# Changing a minibinder against a DUF3168 domain-containing protein

## Where does the design start?

The target is a DUF3168 domain-containing protein from Alphaproteobacteria, and the binder is a minibinder of 63 residues. Everything said here about structure or binding is a structure prediction model's reasonable guess, not a laboratory measurement.

Target sequence: MAPPAAELQRAVFQALRQDARFAALIGEAHVYERAPANAPLPHATFGRTGVYDYGTGGESDTEQLFTLHVWSKARDDAETREIMDAARAALDGRSLDGDVAFGLRLEFDQIRYDENLAVYHGMLRFRAVVAAPGQGGRRGRARSPSPRKAARPGRTLGPRR

Starting design: MKLTKEEFQKFLDELEKSELEIIHVDEGAPKGSIVLYDPKKNRYIDIFYRKDGETYDVDIERV

Backbone model:
């Protein structure tokens, strides 16, 4: 049984709101699962979480991929970048919530300008390992994350059978 | 949504032929995730998939 993604999301939310730099840039309460129509800018939203089995032999720890979206209205992308850098600093390489989530690693990030909404849109994708409920202790090693990776265009998709 | 192997392959083929930009592909067996960007609609397309027996569970979010 995989742990629910809600535990990871709650741990991430708590880490971000407790981080002084992140809170100063965006506010404690401006991270949403779904932003209200009148949400102030800047703000952040959670995306969907992918949940995969981690380990072998029926172990129930999971590898989870979660996404943070950052929205900002400024003259350039600097505010968006600063918020994303603060999120990375708060999360990358960390264990959260008493090691319920560990081995957090930024997989990639990007910033795009949405010309229709006139906002900058940042996206961060993190990987984490989430401990099975009721199991103590860490399972894997946090893999020290490499520096932020560039986008990888041109790959062939999916299985070919 | 649930797709047969053939339906899933057609879905992927359509994505690859589209104007969508492939941002990130994280393939594991039997699971994976795909992130694309739609420059006409200014949104990401975030796909998680998992093989479940003879079908694929595919979960798509557009943001």

How does this binder sit? Its helix 1 leans on the target's tail, with L12 and L15 against the target's L157. Its strands face the target's strands: E21 forms a salt bridge with the target's R112, V35 lies against F108 and M123, and F48 covers a patch from R48 to G50 plus L65 and R125. At the edge, D59 pairs with the target's R48.

Each design below changes the parent, meaning the best design so far. Only a design that outperforms the parent replaces it.

## Y37→W/N42→Q

What happens when Y37 on strand 3 becomes a larger aromatic, and N42 on strand 4 a longer amide? The design outperforms the parent in silico and becomes the new parent. W37 still packs against the target's R112, as Y37 did. Q42 reaches further than N42, which touched only the target's D114: it now also meets E115 and N116 and hydrogen-bonds to the backbone of E115. The extra length probably helps, though the two changes are not separated.

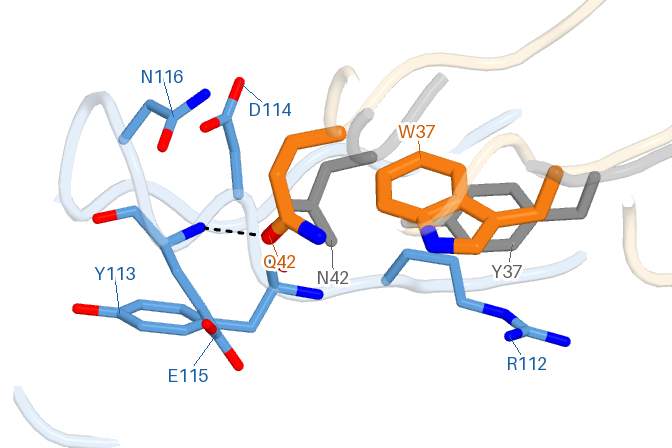
The changes N42→Q and Y37→W beside the target's R112, Y113, D114, E115 and N116, with old side chains gray, new ones orange and target residues blue. Dashes in these pictures mark polar contacts in a single prediction; only those that persist from model to model count as bonds in the text.

## V35→G/D59→E/E61→K

Can strand 3 do without the V35 side chain while strand 5 takes a longer acid at 59 and a reversed charge at 61? This design underperforms by a wide margin in silico. In the parent, V35 packs on the target's F108 and M123, while D59 and E61 both engage R48. The new interface is not predicted confidently enough to read its contacts. One likely problem is K61, which would bring a positive charge towards the target's positive R48.

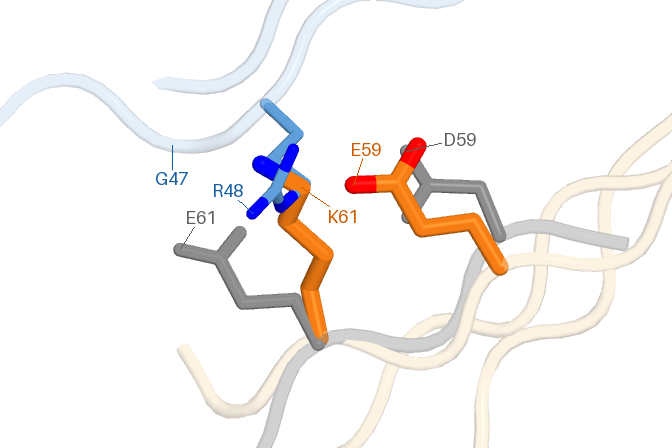
The changes E61→K and D59→E, laid onto the earlier design's pose, near the target's G47 and R48.

## H24→G/K31→S

What if two side chains shrink, H24 on strand 2 and K31 on strand 3? The predicted effect is strongly negative. H24 packs on the target's F108, and G24 hardly meets it. K31 touches the target's Y52 and R148, the latter an unfavorable pairing of like charges; S31 keeps only Y52. Relief from that repulsion does not rescue the design, perhaps because too much contact surface goes with it.

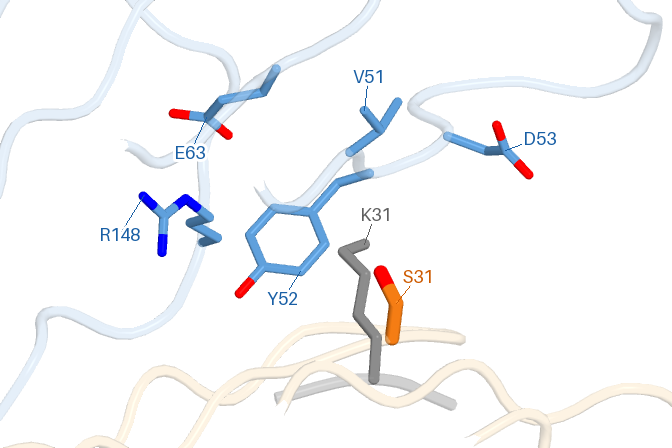
The change K31→S near the target's V51, Y52, D53, E63 and R148.

## E21→Q/Y44→Q/Y49→W

Can glutamine stand in for an acid on strand 2 and an aromatic on strand 4, with a bulkier ring at 49? In silico, the design falls far short of the parent. E21 had a salt bridge with the target's R112, and Y44 packed across Q110, R112, H121 and M123. Y49 had only slight contact with Y52. No reliable contacts can be read for the new side chains, but Q44 lacks an aromatic ring to cover that patch, a plausible part of the loss.

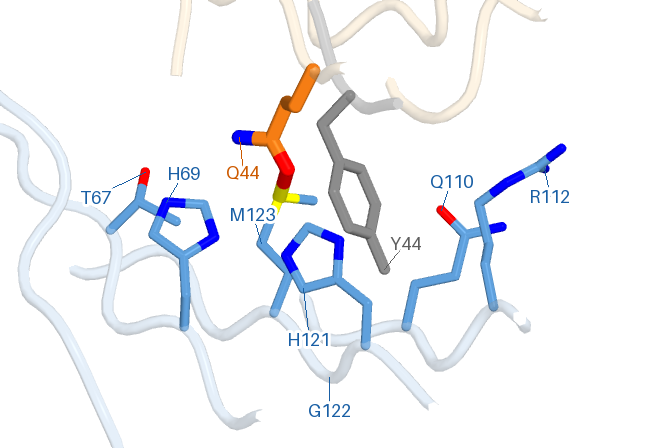
The change Y44→Q near the target's T67, H69, Q110, R112, H121, G122 and M123.

## E27→K/K31→P/D59→T

How does the interface take a reversed charge in the loop at 27, a proline on strand 3 and a neutral residue at 59? The predicted effect is negative. K27 gives up E27's salt bridge with the target's R155, hydrogen-bonds to the backbone of G158 and lies against R160. P31 packs on Y52 and L65, while T59 touches R48 without the salt bridge D59 made. The positive K27 probably suits this arginine-rich tail poorly.

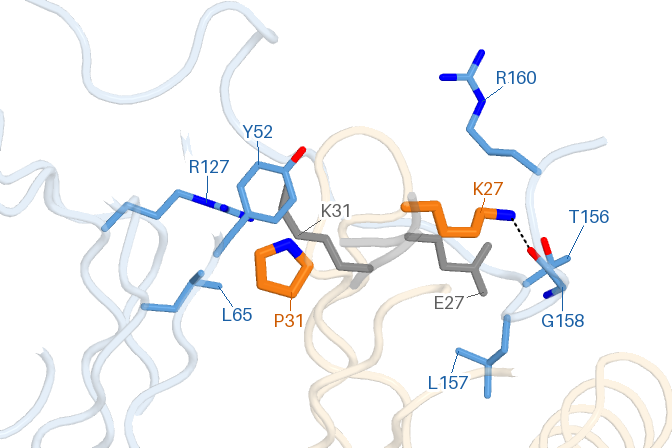
The changes K31→P and E27→K near the target's Y52, L65, R127, T156, L157, G158 and R160.

## W37→D/F48→Q

Would an acid at 37 and a polar amide at 48 serve the two middle strands? The design underperforms the parent badly in silico. D37 does form a salt bridge with the target's R112, but E21 loses its own with the same residue. Q48 hydrogen-bonds to Y52 yet drops F48's packing on R48, T49, G50, L65 and R125. Polar Q48 is probably a weak substitute for that nonpolar cover.

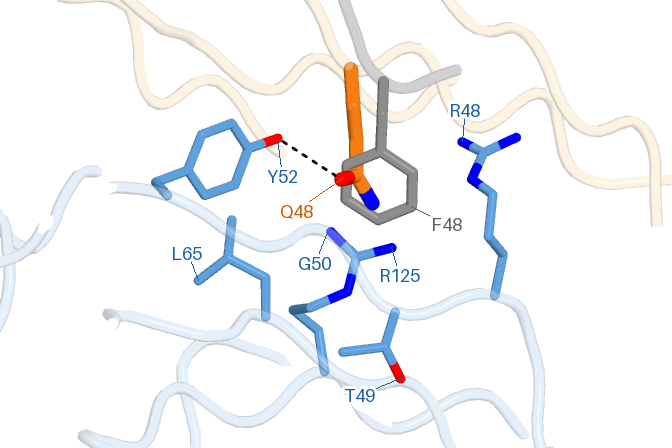
The change F48→Q near the target's R48, T49, G50, Y52, L65 and R125.

## W37→Y/F48→Q

And if position 37 stays aromatic while 48 again becomes glutamine? The outcome is again far worse than the parent's, as predicted. Y37 still packs on the target's R112, and Q48 again trades broad packing for a hydrogen bond to Y52. Y44 also loses its hydrogen bonds to the backbones of Q110 and H121. The lost nonpolar cover at 48 may matter here too, but W37 changed in both designs, so position 48 is not isolated.

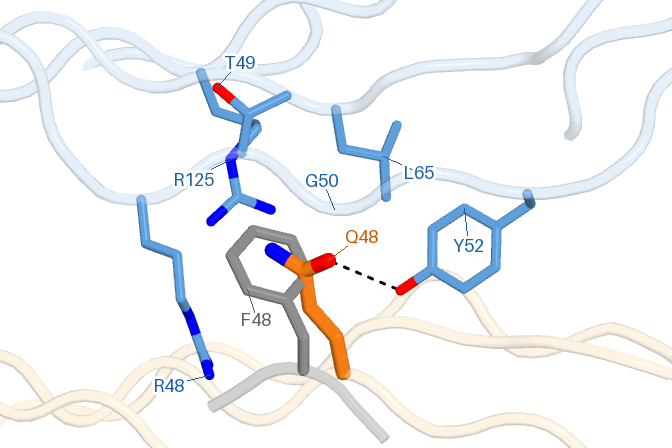
The change F48→Q near the target's R48, T49, G50, Y52, L65 and R125.

## K31→H/W37→Y/F48→T

What do a histidine at 31, a tyrosine at 37 and a small threonine at 48 bring together? This design underperforms in silico, though by less than the previous one. H31 gains hydrogen bonds to the target's E63 and R148, and T48 one to Y52. Against that, F48's wide packing is gone. More hydrogen bonds do not make a better design here, perhaps because small, polar T48 covers so little.

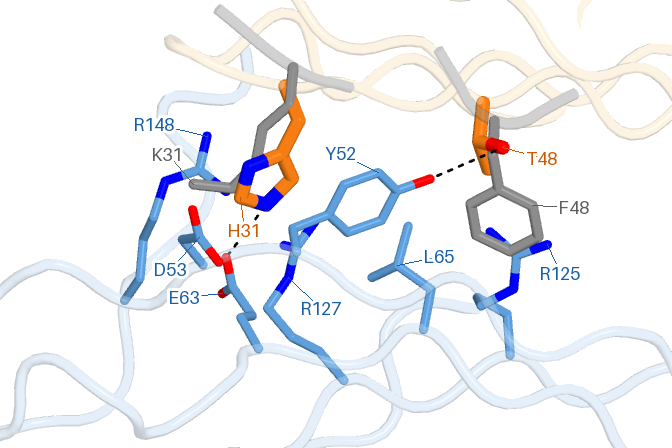
The changes K31→H and F48→T near the target's Y52, D53, E63, L65, R125, R127 and R148.

## E21→D/E27→D/D59→Y

Is a shorter acid enough at 21 and 27, with an aromatic replacing the acid at 59? The predicted effect is strongly negative. D21 is left at the margin of the target's R112, D27 loses contact with R155, and Y59 finds no lasting partner where D59 held R48. Three salt bridges go at once. Aspartate is shorter than glutamate, so it may simply not reach.

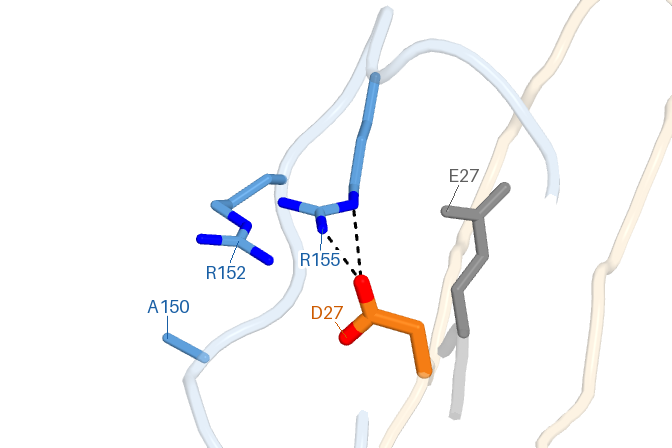
The change E27→D near the target's A150, R152 and R155.

## E21→D/I23→V/S33→I

Does the shorter acid at 21 fare differently beside a trimmed I23 and a greasier residue at 33? In silico, it trails the parent by a wide margin. E21 holds the target's R112 and I23 packs on F108 and Q110, while S33 only grazes L65 and R125. The predicted pose is too uncertain to show what replaces these contacts. The shorter D21 may again fail to reach, but that remains a guess.

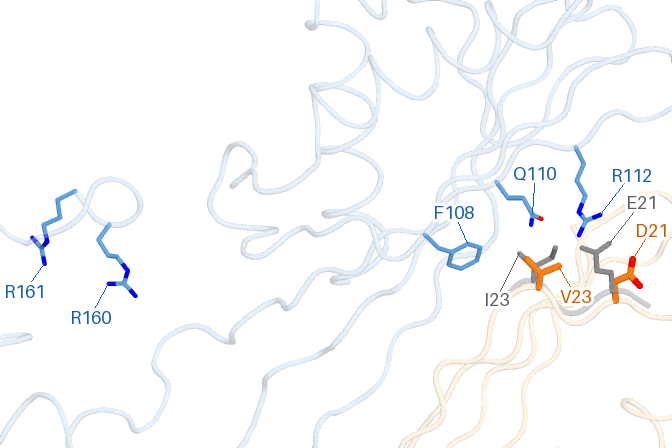
The changes I23→V and E21→D near the target's F108, Q110, R112, R160 and R161.

## E21→Q/F48→Y

What if 21 keeps its length but loses its charge, and 48 keeps its ring but gains a hydroxyl? The design performs far worse than the parent in silico. Y48 retains most of the packing and adds hydrogen bonds to the target's R125 and to the backbones of R48 and L65. Q21 has a hydrogen bond to R112 in place of the salt bridge. Losing the charge pairing at 21 may outweigh the gains, although Y48 shares the blame or not, unseen.

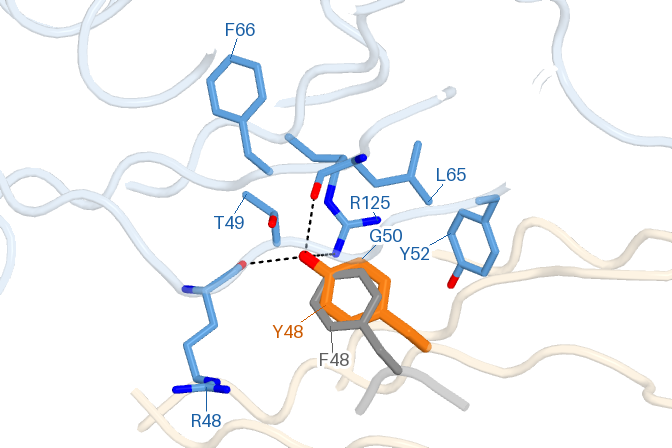
The change F48→Y near the target's R48, T49, G50, Y52, L65, F66 and R125.

## K31→R/F48→M

How do an arginine at 31 and a flexible, nonpolar methionine at 48 compare? This design outperforms the parent and takes its place, by prediction. R31 packs on the target's Y52 and L65 and forms a salt bridge with E63, though it also sits near the like-charged R127. M48 touches only L65, less than F48 did, so its contacts do not explain a gain. The new charge pairing with E63 is the likelier help.

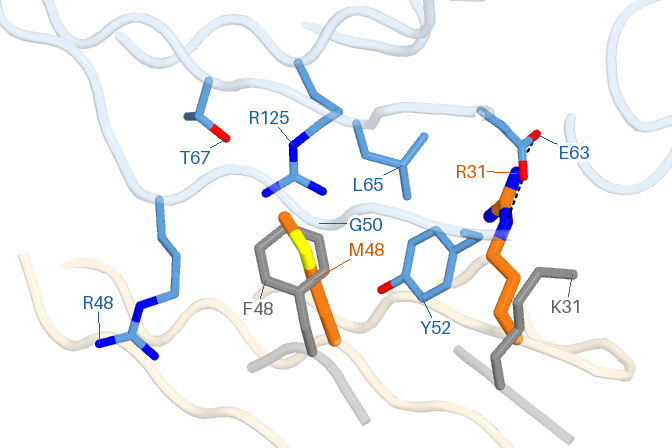
The changes F48→M and K31→R near the target's R48, G50, Y52, E63, L65, T67 and R125.

## I34→M/R50→I/V63→T

Can M34, I50 and T63 improve on strands 3, 4 and 5? The predicted effect is negative. M34 now packs on the target's L157, which I34 barely met, and I50 keeps R50's contact with Y52. T63, however, holds only H69, where V63 also packed on W71 and H121. Threonine is more polar than valine, which may suit this aromatic patch less.

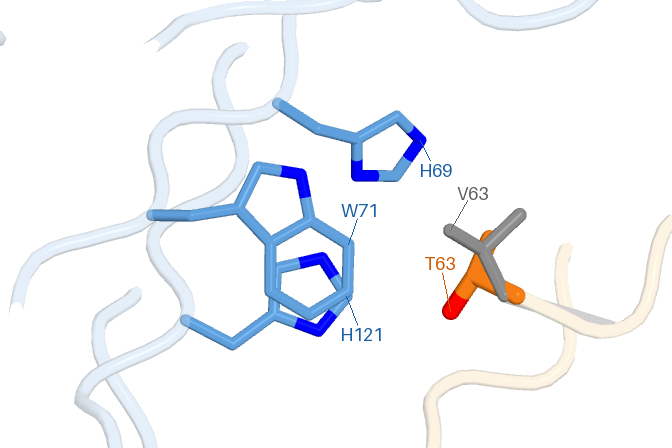
The change V63→T near the target's H69, W71 and H121.

## F8→H/R31→E

What follows when helix 1 swaps F8 for histidine and strand 3 reverses the charge at 31? In silico, the design does worse than the parent. H8 loses F8's packing on the target's P159. E31 still meets Y52, but the salt bridge with E63 and the contact with L65 disappear. D26 gains a salt bridge with R127, which is not enough. A negative E31 is probably unwelcome near the negative E63.

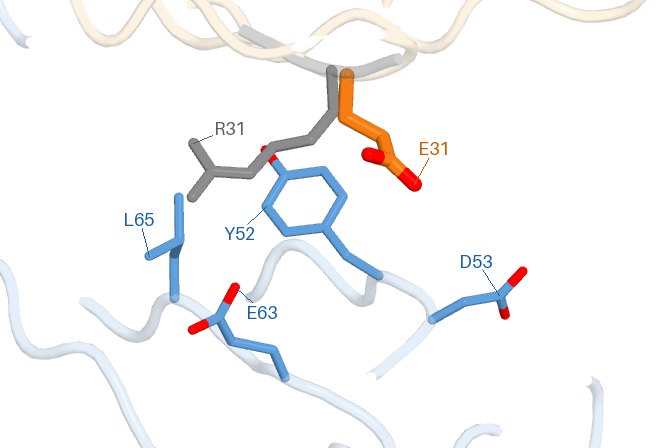
The change R31→E near the target's Y52, D53, E63 and L65.

## D46→E/E61→V

Does a longer acid at 46 work alongside a nonpolar residue at 61? It underperforms the parent in silico. E46 keeps the salt bridge with the target's R125 but not D46's contact with M123. V61 still packs on R48, without the hydrogen bond E61 made to its backbone. Valine's side chain cannot form one, a probable cost, but the whole pose also shifts, which blurs the cause.

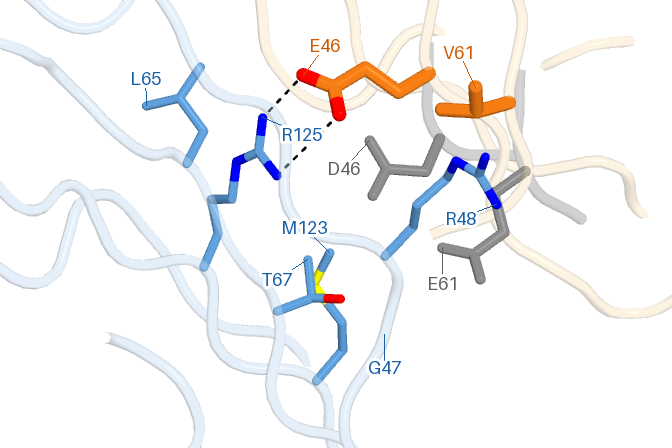
The changes D46→E and E61→V near the target's G47, R48, L65, T67, M123 and R125.

## V25→E/A29→P/D59→N

Will strand 2 accept a charge at 25, with proline in the loop at 29 and a neutral amide at 59? The predicted effect is negative. E25 still lies against the target's L157, N59 touches R48 but has no salt bridge, and P29 loses A29's marginal contact with R148. A charged side chain against a leucine is probably a poorer match than V25 was.

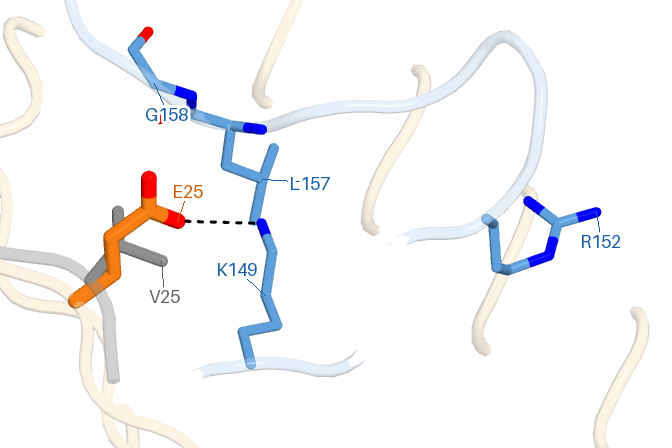
The change V25→E near the target's K149, R152, L157 and G158.

## Q9→A/D59→N/E61→I

What if helix 1 loses its amide at 9 and strand 5 loses both acids? This design ranks below the parent in silico. A9 drops Q9's hydrogen bond to the backbone of the target's L157, N59 loses R48, and I61 packs on R48 without E61's hydrogen bond. New bonds elsewhere, including a D26 salt bridge with R127, do not compensate. With no acid at 59 or 61, the positive R48 is probably left poorly matched.

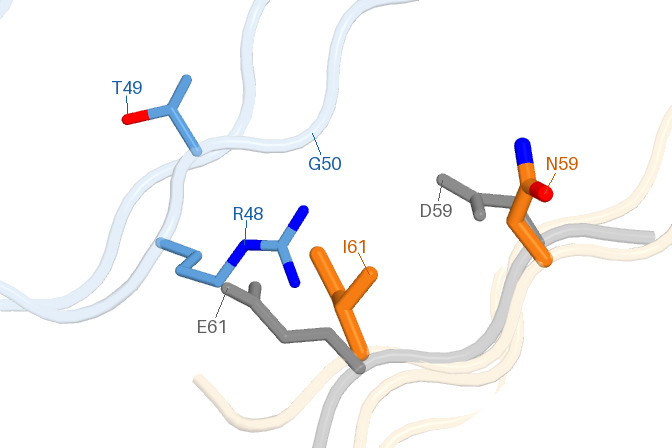
The changes E61→I and D59→N, with the old binder laid onto the new pose, near the target's R48, T49 and G50.

## H24→L/R50→W/I60→E

Can L24, W50 and E60 serve strands 2, 4 and 5? The design is far behind the parent, by prediction. L24 still packs on the target's F108 and W50 on Y52, so those contacts do not explain the drop. E60 hardly meets R48, to which I60's backbone had hydrogen-bonded. The pose shifts too, and Y44 loses contact with Q110. That wider shift may matter more than any single side chain.

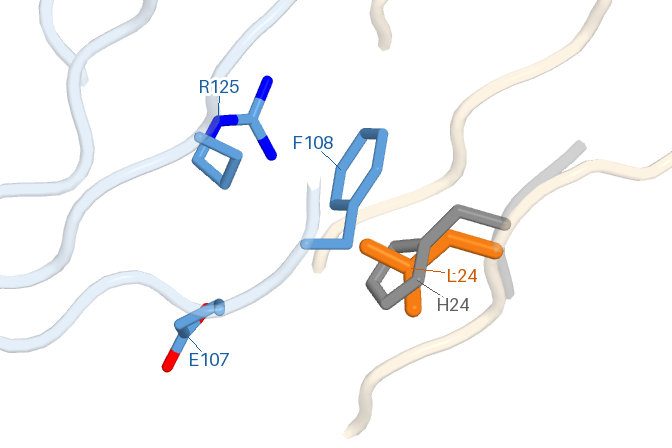
The change H24→L near the target's E107, F108 and R125.

## E27→N/Y44→F/K51→E

What do a neutral amide in the loop, a tyrosine stripped of its hydroxyl and a reversed charge at 51 do together? The design outperforms the parent in silico and replaces it. N27 hydrogen-bonds to the backbones of the target's T156 and G158, one more than E27 managed, and adds packing on A151. F44 gives up Y44's hydrogen bonds but keeps its packing on Q110, R112, H121 and M123. Residue 51 touches nothing before or after. The compact, polar N27 probably suits the exposed loop backbone.

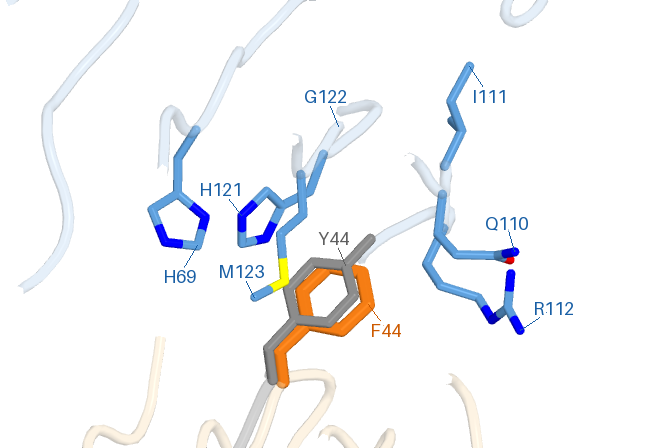
The change Y44→F near the target's H69, Q110, I111, R112, H121, G122 and M123.

## Which design comes out on top?

That last parent is the overall best, and it outperforms the starting design by a wide margin in silico. It carries N27, R31, W37, Q42, F44, M48 and E51.

Final design: MKLTKEEFQKFLDELEKSELEIIHVDNGAPRGSIVLWDPKKQRFIDIMYREDGETYDVDIERV

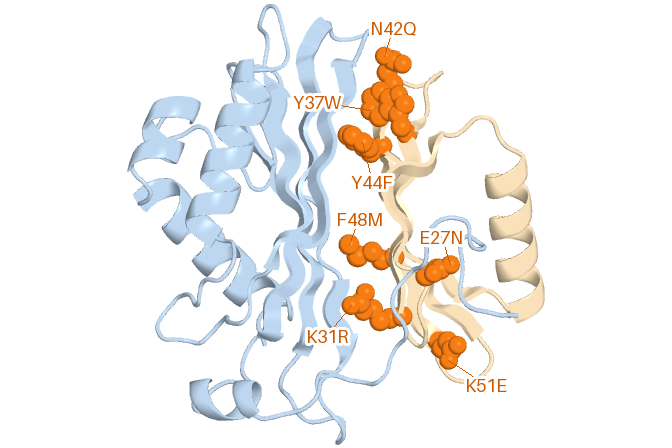
The whole final complex, with the target pale blue, the binder pale orange and the side chains that differ from the start shown as orange spheres.

## What does this target want from a binder?

The predictions favor acids facing the target's arginines. Keep glutamate at 21 for R112: both aspartate and glutamine there appear only in designs that do far worse, though always in company. Keep D59 and E61 for R48, and D46 for R125, with the same caution.

At 31, they favor arginine, which can pair with the target's E63; serine, proline, histidine and glutamate all sit in losing designs. At 44, an aromatic ring looks important and its hydroxyl dispensable. At 37, a large aromatic against R112 is the safer choice, and at 42 a glutamine that reaches E115 and N116.

Position 48 seems to prefer a nonpolar side chain. Methionine sits in a winning design, while glutamine, threonine and tyrosine sit in losing ones, but its few contacts leave the reason open. Valine at 25, 35 and 63 suits the nonpolar and aromatic surfaces it meets, and L12 and L15 serve the target's L157.

In the loop, asparagine at 27 fits the backbone around G158 better than lysine or aspartate appear to. What should be avoided is positive charge near the arginine-rich tail or R48, shortened acids, and polar swaps that give up packing for a hydrogen bond or two. Since the changes came in groups, each of these preferences remains a prediction to test alone.